How does a small protein grip a helical surface crowded with arginine and lysine? Their charged tips invite salt bridges, but water competes for those charges, while their long hydrocarbon stems offer room for nonpolar packing. That is the problem posed by our site, on a LuxR-family transcriptional regulator from Cellulomonas fimi. Every structure and outcome here is a computed prediction, and none comes from an experiment.

The target sequence, possibly a single domain: MSMLETRETAGTVTEALTRRERVVLGELAEDVTLEEIATRLFVTRNTVKSQVRSVYRKIGVSTRAEAVAWAVAHGIR

The starting binder, a nanobody: QVQLVESGGGLVQAGGSLRLSCAASGSISSDAEPGWYRQAPGKERELVAAIDSDGSIYYADSVKGRFTISRDNAKNTVYLQMNSLKPEDTAVYYCNFMEEDFGDEEVEFTRYWGKGTPVTVSS

Predicted complex (target, then binder):
Amino acid sequence: MSMLETRETAGTVTEALTRRERVVLGELAEDVTLEEIATRLFVTRNTVKSQVRSVYRKIGVSTRAEAVAWAVAHGIR
Amino acid sequence: QVQLVESGGGLVQAGGSLRLSCAASGSISSDAEPGWYRQAPGKERELVAAIDSDGSIYYADSVKGRFTISRDNAKNTVYLQMNSLKPEDTAVYYCNFMEEDFGDEEVEFTRYWGKGTPVTVSS
């Protein structure tokens, strides 16, 4: 519903993401697997999965499509 | 079918305390991860506190040391004890339970949201 307004008024949710979480979120916008992200970032797949879970929790989304839409709305690539 | 019933919100003076409760009914996994989100007027909804499946707890920086999340698995209930409340804590508070879908290739959740309980902290 309209309860999930994306109007940029404070940016508090963006500030809650760590640097690594912002990087991982940016990678999700590309057509790559979690394992490919892990290879690019020199970490394990489990580490990437943990970061993705944390991002989804913090920004309140449930799917990659929602996360990518959120990233676009907040200028994260 | 899962239903969330929230209680404990209201009007309170700065420095006061409130305890929010959220009871989940229906077929929800004991591994479901509870959390509390809040949305103040003109701001986006933000995560306040959460418990993950291994028991690790997250708090937003703005509430650390003042808020405590806890759960009672036997009652499928999550609590948010809010102490030393400030006017900046004024918001609608939403409980959320999320379950990870067991797909191998992606992270996906099913989320259940409460309807929200308003909290107003007056100075």

Numbering runs sequentially along each chain, without an antibody scheme. At the outset, the binder's E33 in CDR1 forms salt bridges with target R53 and R57. In CDR3, E100 pairs with target K49 and R53, and E106 with target R64, while the binder's V107 and F109 lie against the helix carrying target R53 and Y56. The framework takes part too, through Y37, E44, L47 and the neighbouring CDR2. Each variant is built on the best design so far, the working design, and compared with it.

## Variant 1: Y58T

We begin in CDR2 with Y58T, and predicted affinity is far lower. The tyrosine rests against target K58, and with threonine the model cannot place the binder reliably. A short, branched side chain probably cannot cover the lysine as a ring does. We keep the starting design.

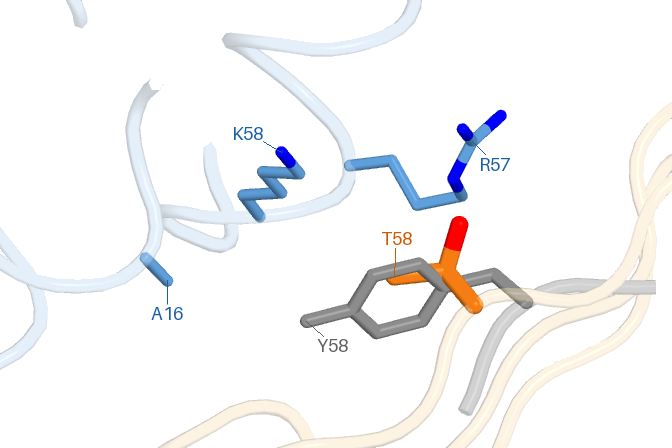
Y58T near target A16, R57 and K58, with the old side chain gray, the new one orange and target residues blue. Dashes in these pictures mark polar contacts in a single prediction; the description keeps to bonds found in a majority of the models.

## Variant 2: E108T/R111Y

The CDR3 pair E108T/R111Y is predicted to be severely damaging. E108 only grazes target S62 and T63, whereas R111 hydrogen-bonds to target S62 and the backbone of Y56 and V61. No trustworthy complex emerges afterwards, and we cannot divide the blame between the edits.

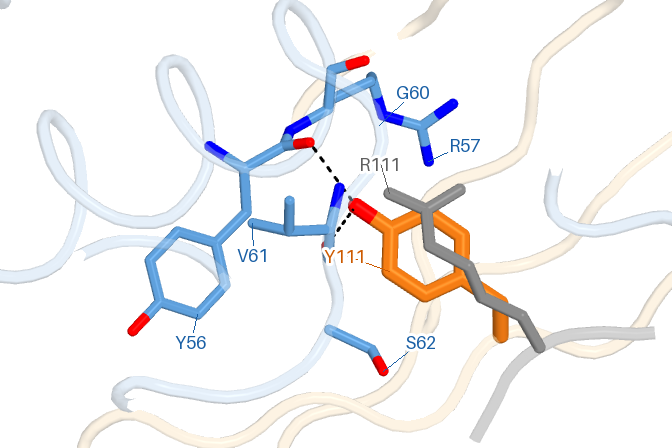
R111Y beside target Y56, R57, G60, V61 and S62.

## Variant 3: S53R

S53R, in CDR2, leaves predicted affinity about the same. The serine hardly reaches the target's own R53. The arginine brings a like charge close to it, and binder A50 loses contact with target R57. Perhaps water softens the repulsion, but with nothing gained, serine stays.

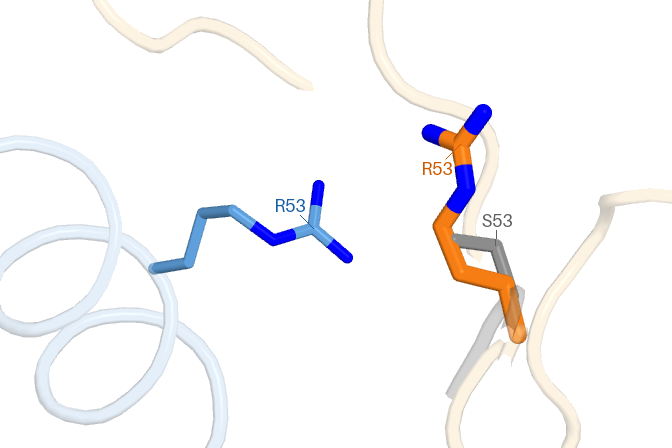
The binder's S53R edit next to target R53.

## Variant 4: E100K/D104G

With E100K/D104G in CDR3, the modelled interaction gets weaker. Lysine still touches target R53 but cannot form the salt bridges to K49 and R53, and position 104 loses its backbone hydrogen bond to target R45. The binder shifts, separating its E106 from target R64. Removing acids opposite a basic helix is a plausible cause.

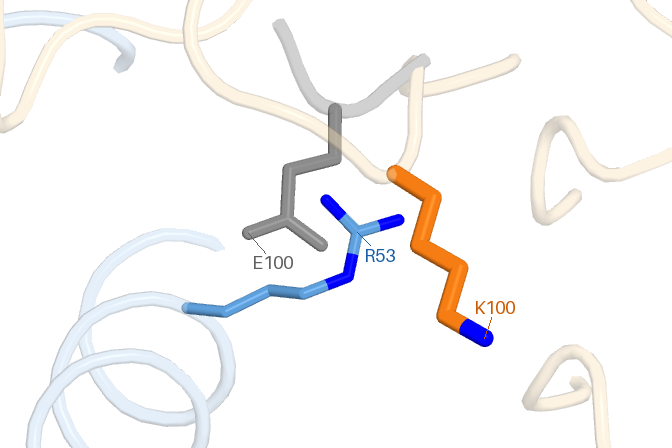
E100K at target R53, with the old binder laid onto the new pose.

## Variant 5: Y58D

Y58D is computed to be strongly unfavorable. An aspartate might seem a natural partner for target K58, yet once the ring is gone, no convincing binding arrangement is found. Together with the threonine result, this suggests that packing along the lysine matters more here than matching its charge.

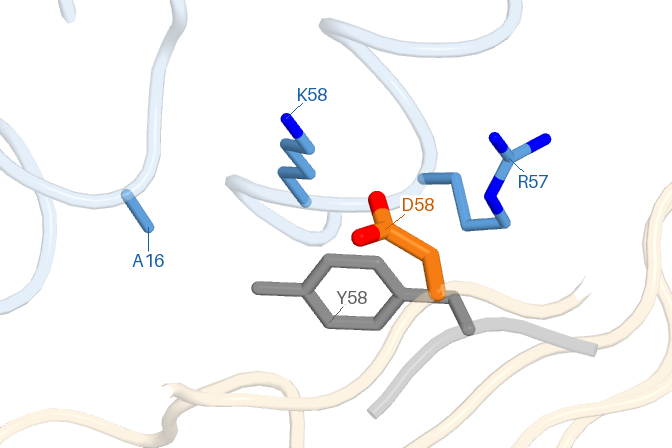
Y58D with target A16, R57 and K58.

## Variant 6: E106W/E108Y

Placing aromatics in CDR3 with E106W/E108Y is predicted to impair binding greatly. The edits remove the acid that pairs with target R64 and add bulk near target S62 and T63. Either could matter, but the resulting complex is too uncertain to tell us.

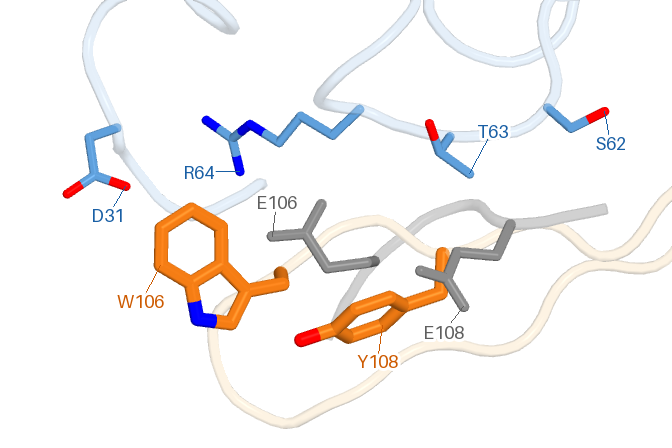
E106W/E108Y among target D31, S62, T63 and R64.

## Variant 7: R111A

R111A, late in CDR3, is predicted to improve binding. Alanine gives up arginine's hydrogen bonds to target Y56, V61 and S62, and merely brushes S62. Elsewhere, binder Y37 now meets target G60, the binder's P34 backbone bonds to target R57, and binder D52 pairs with target R53, although binder A50 leaves R57.

Removing a large cation may let the nanobody settle better against this basic surface. This variant becomes the working design.

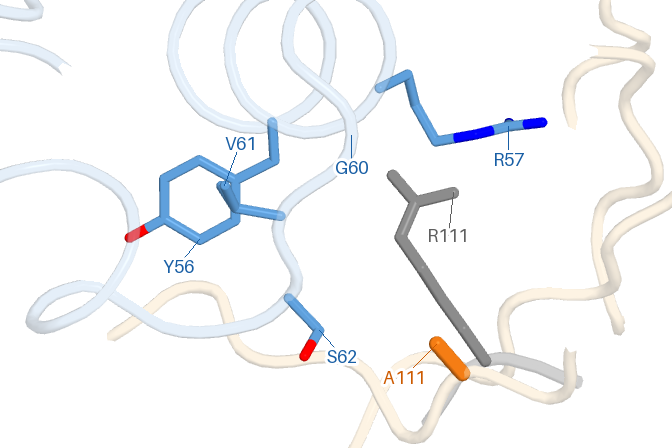
R111A facing target Y56, R57, G60, V61 and S62.

## Variant 8: D52N

The CDR2 edit D52N is predicted to be tolerated, with no clear gain. The salt bridge to target R53 gives way to a hydrogen bond with target R57, apparently an even trade. The working design is unchanged.

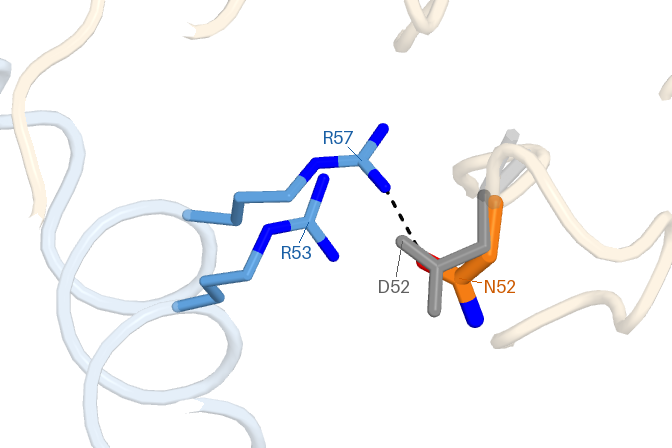
D52N with target R53 and R57.

## Variant 9: D104E/E108D

Exchanging acid lengths in CDR3 with D104E/E108D makes little difference to predicted affinity. Position 104 lets go of target R45, while D108 gains a hydrogen bond to the backbone of target R64. The binder moves, adding contacts with target R57 but losing the salt bridges from its own D52 and E106. Gains seem to offset losses, and neither edit is kept.

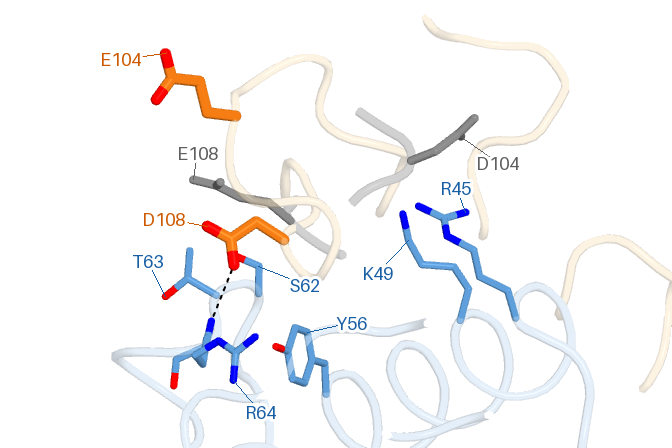
D104E/E108D amid target R45, K49, Y56, S62, T63 and R64.

## Variant 10: V107L

Predicted affinity is lower with V107L. Valine nestles among target K49, V52, R53 and Y56. Leucine keeps the backbone hydrogen bond to Y56 but packs against only K49 and V52, and binder F109 loses target R57. In this loop, the longer side chain seems to fit less well.

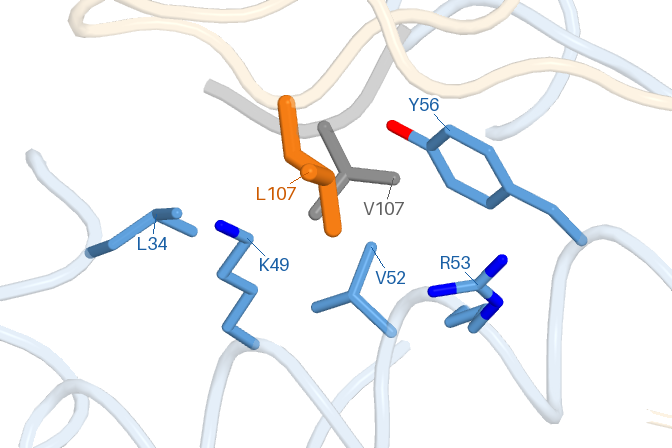
V107L against target L34, K49, V52, R53 and Y56.

## Variant 11: E106Y/V107L

For E106Y/V107L, the modelled interaction is about as strong as the working design's. Tyrosine trades the salt bridge with target R64 for packing on D31, V32, T33 and R64, plus a backbone hydrogen bond. Leucine now also reaches target L34 and R53. Since leucine alone is computed to be unfavorable, tyrosine appears to compensate, though the pair is not carried forward.

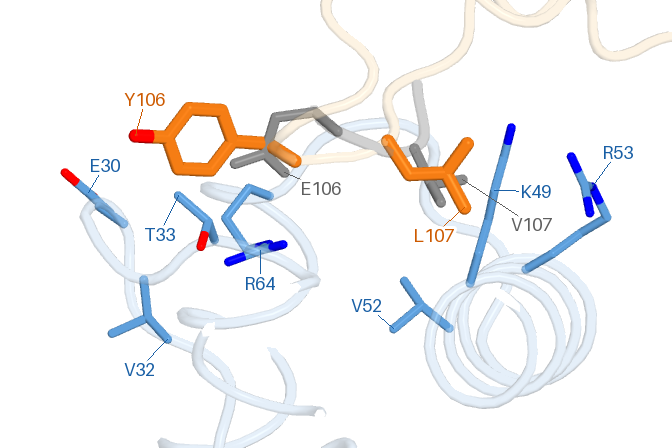
E106Y/V107L with target residues including V32, T33, K49, V52, R53 and R64.

## Variant 12: G35D

G35D, in CDR1, sharply lowers predicted affinity. Glycine makes only slight contact with target R57, and with aspartate the binder has no well-defined placement. The contacts do not explain this, although there may simply be no room for a side chain.

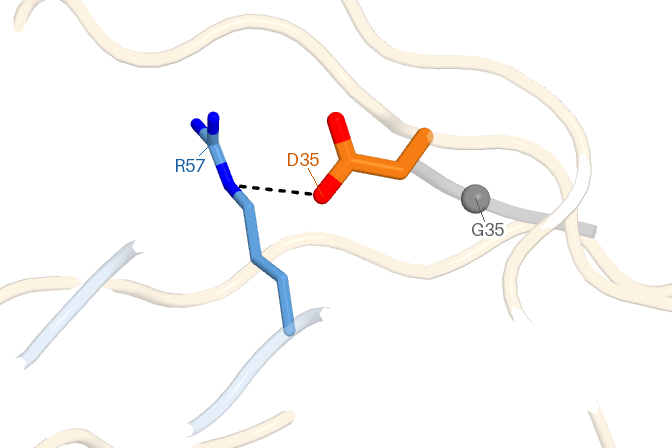
G35D near target R57.

## Variant 13: E105D

Shortening a CDR3 acid with E105D is computed to be roughly neutral. Glutamate only skims target L34 and R45, whereas aspartate forms a salt bridge with R45. Meanwhile binder D52 loses its bridge to target R53, which may cancel the benefit. We keep glutamate.

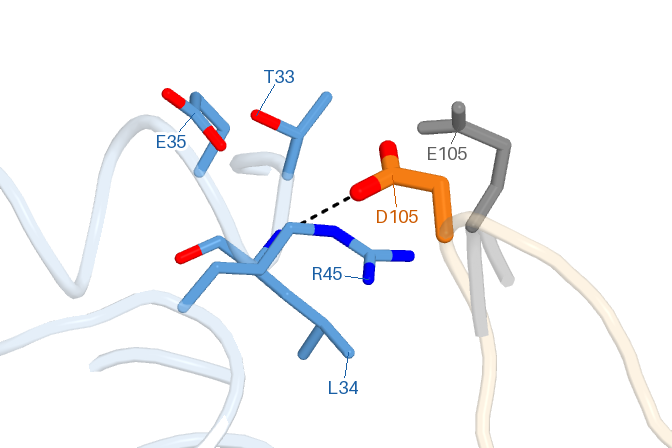
E105D alongside target T33, L34, E35 and R45.

## Variant 14: P34W

With P34W in CDR1, the modelled interaction gets much weaker. Proline's backbone accepts a hydrogen bond from target R57, but tryptophan makes no lasting contact. Binder D52 also loses target R53, and binder F109 loses target R57, suggesting a disturbance that spreads beyond the loop.

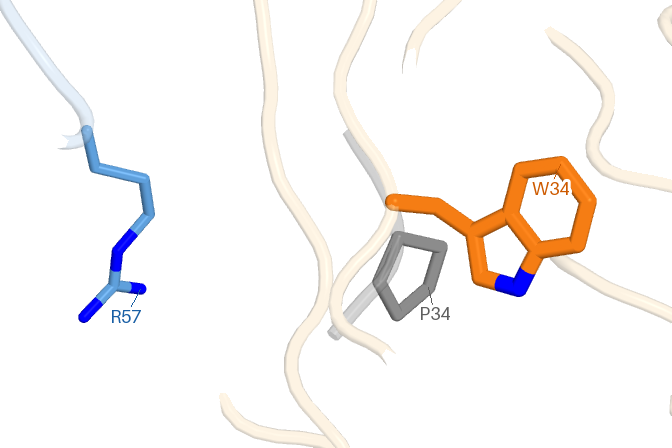
P34W beside target R57.

## Variant 15: V107G/F109M

V107G/F109M is predicted to be highly damaging. F109 lies across target R53, Y56, R57 and S62, next to valine's patch on the helix. With one side chain deleted and the other made flexible, no dependable complex is predicted. The pair probably dismantles the interface's nonpolar centre.

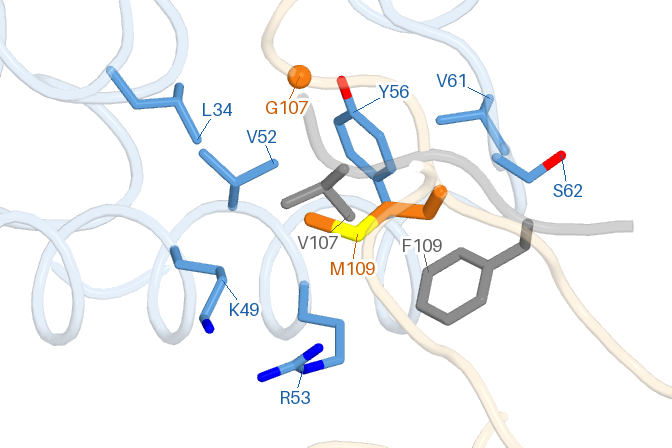
V107G/F109M with target residues including K49, V52, R53, Y56 and S62.

## Variant 16: E33V/D52K

E33V/D52K, spanning CDR1 and CDR2, is predicted to be advantageous. Both acids surrender their salt bridges, to target R53 and, for E33, R57 as well. Valine instead leans on R57, which lysine scarcely reaches. Binder Y37 and the I51 backbone also gain contacts with R57, while binder E100 packs against target R53 and loses its bridge to K49.

Enclosing the arginine may be worth more than neutralizing it, though we cannot credit either edit alone. Both join R111A in the working design.

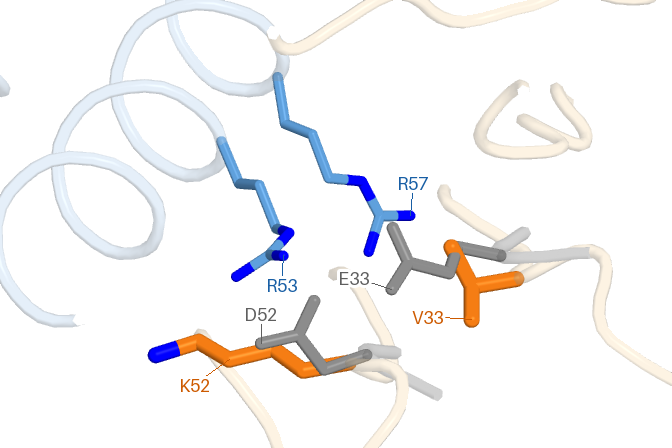
E33V/D52K opposite target R53 and R57.

## Variant 17: V107N

V107N is computed to be very unfavorable. Valine's packing on target K49, V52, R53 and Y56 gives way to a complex the model cannot settle. Asparagine is similar in size, so the likely trouble is a polar amide among hydrocarbon surfaces.

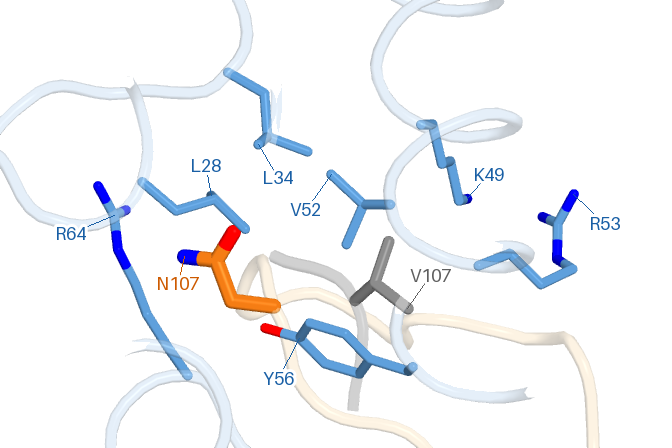
V107N among target residues including L34, K49, V52, R53 and Y56.

## Variant 18: A111V

With A111V, predicted affinity is much lower. Valine makes fuller contact with target S62 than alanine does, but binder V33 loses target R57 and binder E106 loses target R64. Despite some new CDR3 contacts, the extra bulk seems to unseat the surrounding interface. Alanine stays.

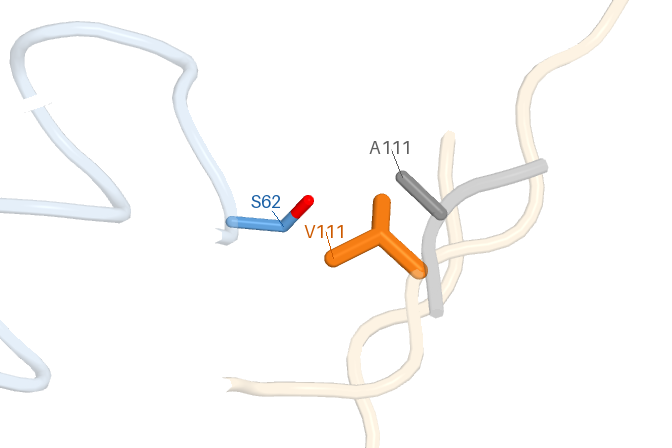
A111V next to target S62.

## Variant 19: V33E/M98N

V33E/M98N is predicted to impair binding. The restored glutamate regains its salt bridge with target R57, but the binder's I51 backbone loses its hydrogen bond there. Position 98, in CDR3, is only marginally in contact before and after. This fits a preference for valine at 33, although M98N could equally be responsible.

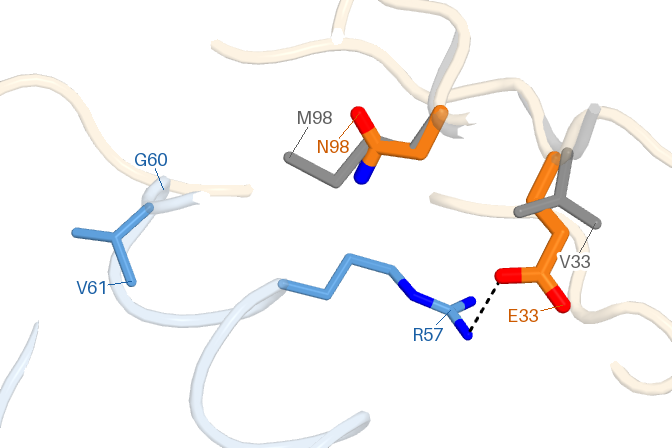
V33E/M98N near target R57, G60 and V61.

## The resulting design

The best design overall is variant 16, carrying E33V/D52K/R111A. Its predicted affinity is far higher than the starting design's, and its interface is modelled with confidence.

Its sequence: QVQLVESGGGLVQAGGSLRLSCAASGSISSDAVPGWYRQAPGKERELVAAIKSDGSIYYADSVKGRFTISRDNAKNTVYLQMNSLKPEDTAVYYCNFMEEDFGDEEVEFTAYWGKGTPVTVSS

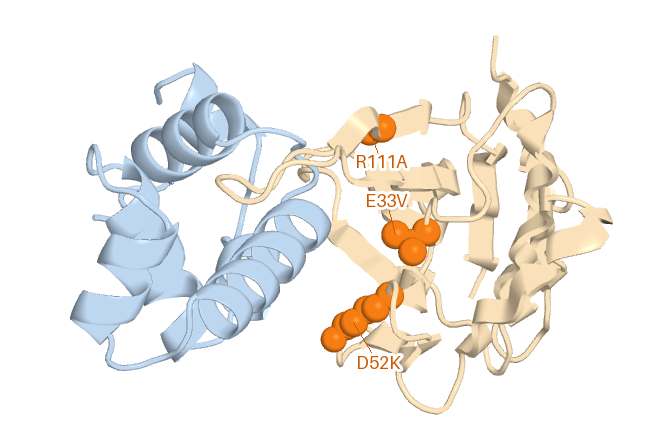
The whole final complex, with the target pale blue, the binder pale orange and side chains that differ from the start as orange spheres.

What, then, does this target want? The predictions favor packing against its basic helix, supported by selected acids. In CDR3, that means compact, nonpolar V107 against target K49, V52, R53 and Y56, with aromatic F109 alongside, although F109 is never edited alone. In CDR2, it means the Y58 ring on target K58. Target R57 is best surrounded, by the binder's V33, Y37, L47 and F109 side chains and backbone hydrogen bonds from its P34 and I51.

The favored design keeps E100 paired with target R53 and E106 with target R64, though tyrosine can serve at 106 alongside L107. The salt bridge from binder position 52 appears dispensable. Position 111 does best with a small alanine, and P34 and G35 are best left alone.

The predictions argue against bulk at 34 or 111, a polar side chain at 107, short replacements for the ring at 58, and adding an acid simply because a positive charge is nearby. On this surface, they favor a salt bridge only where the packing around it is preserved.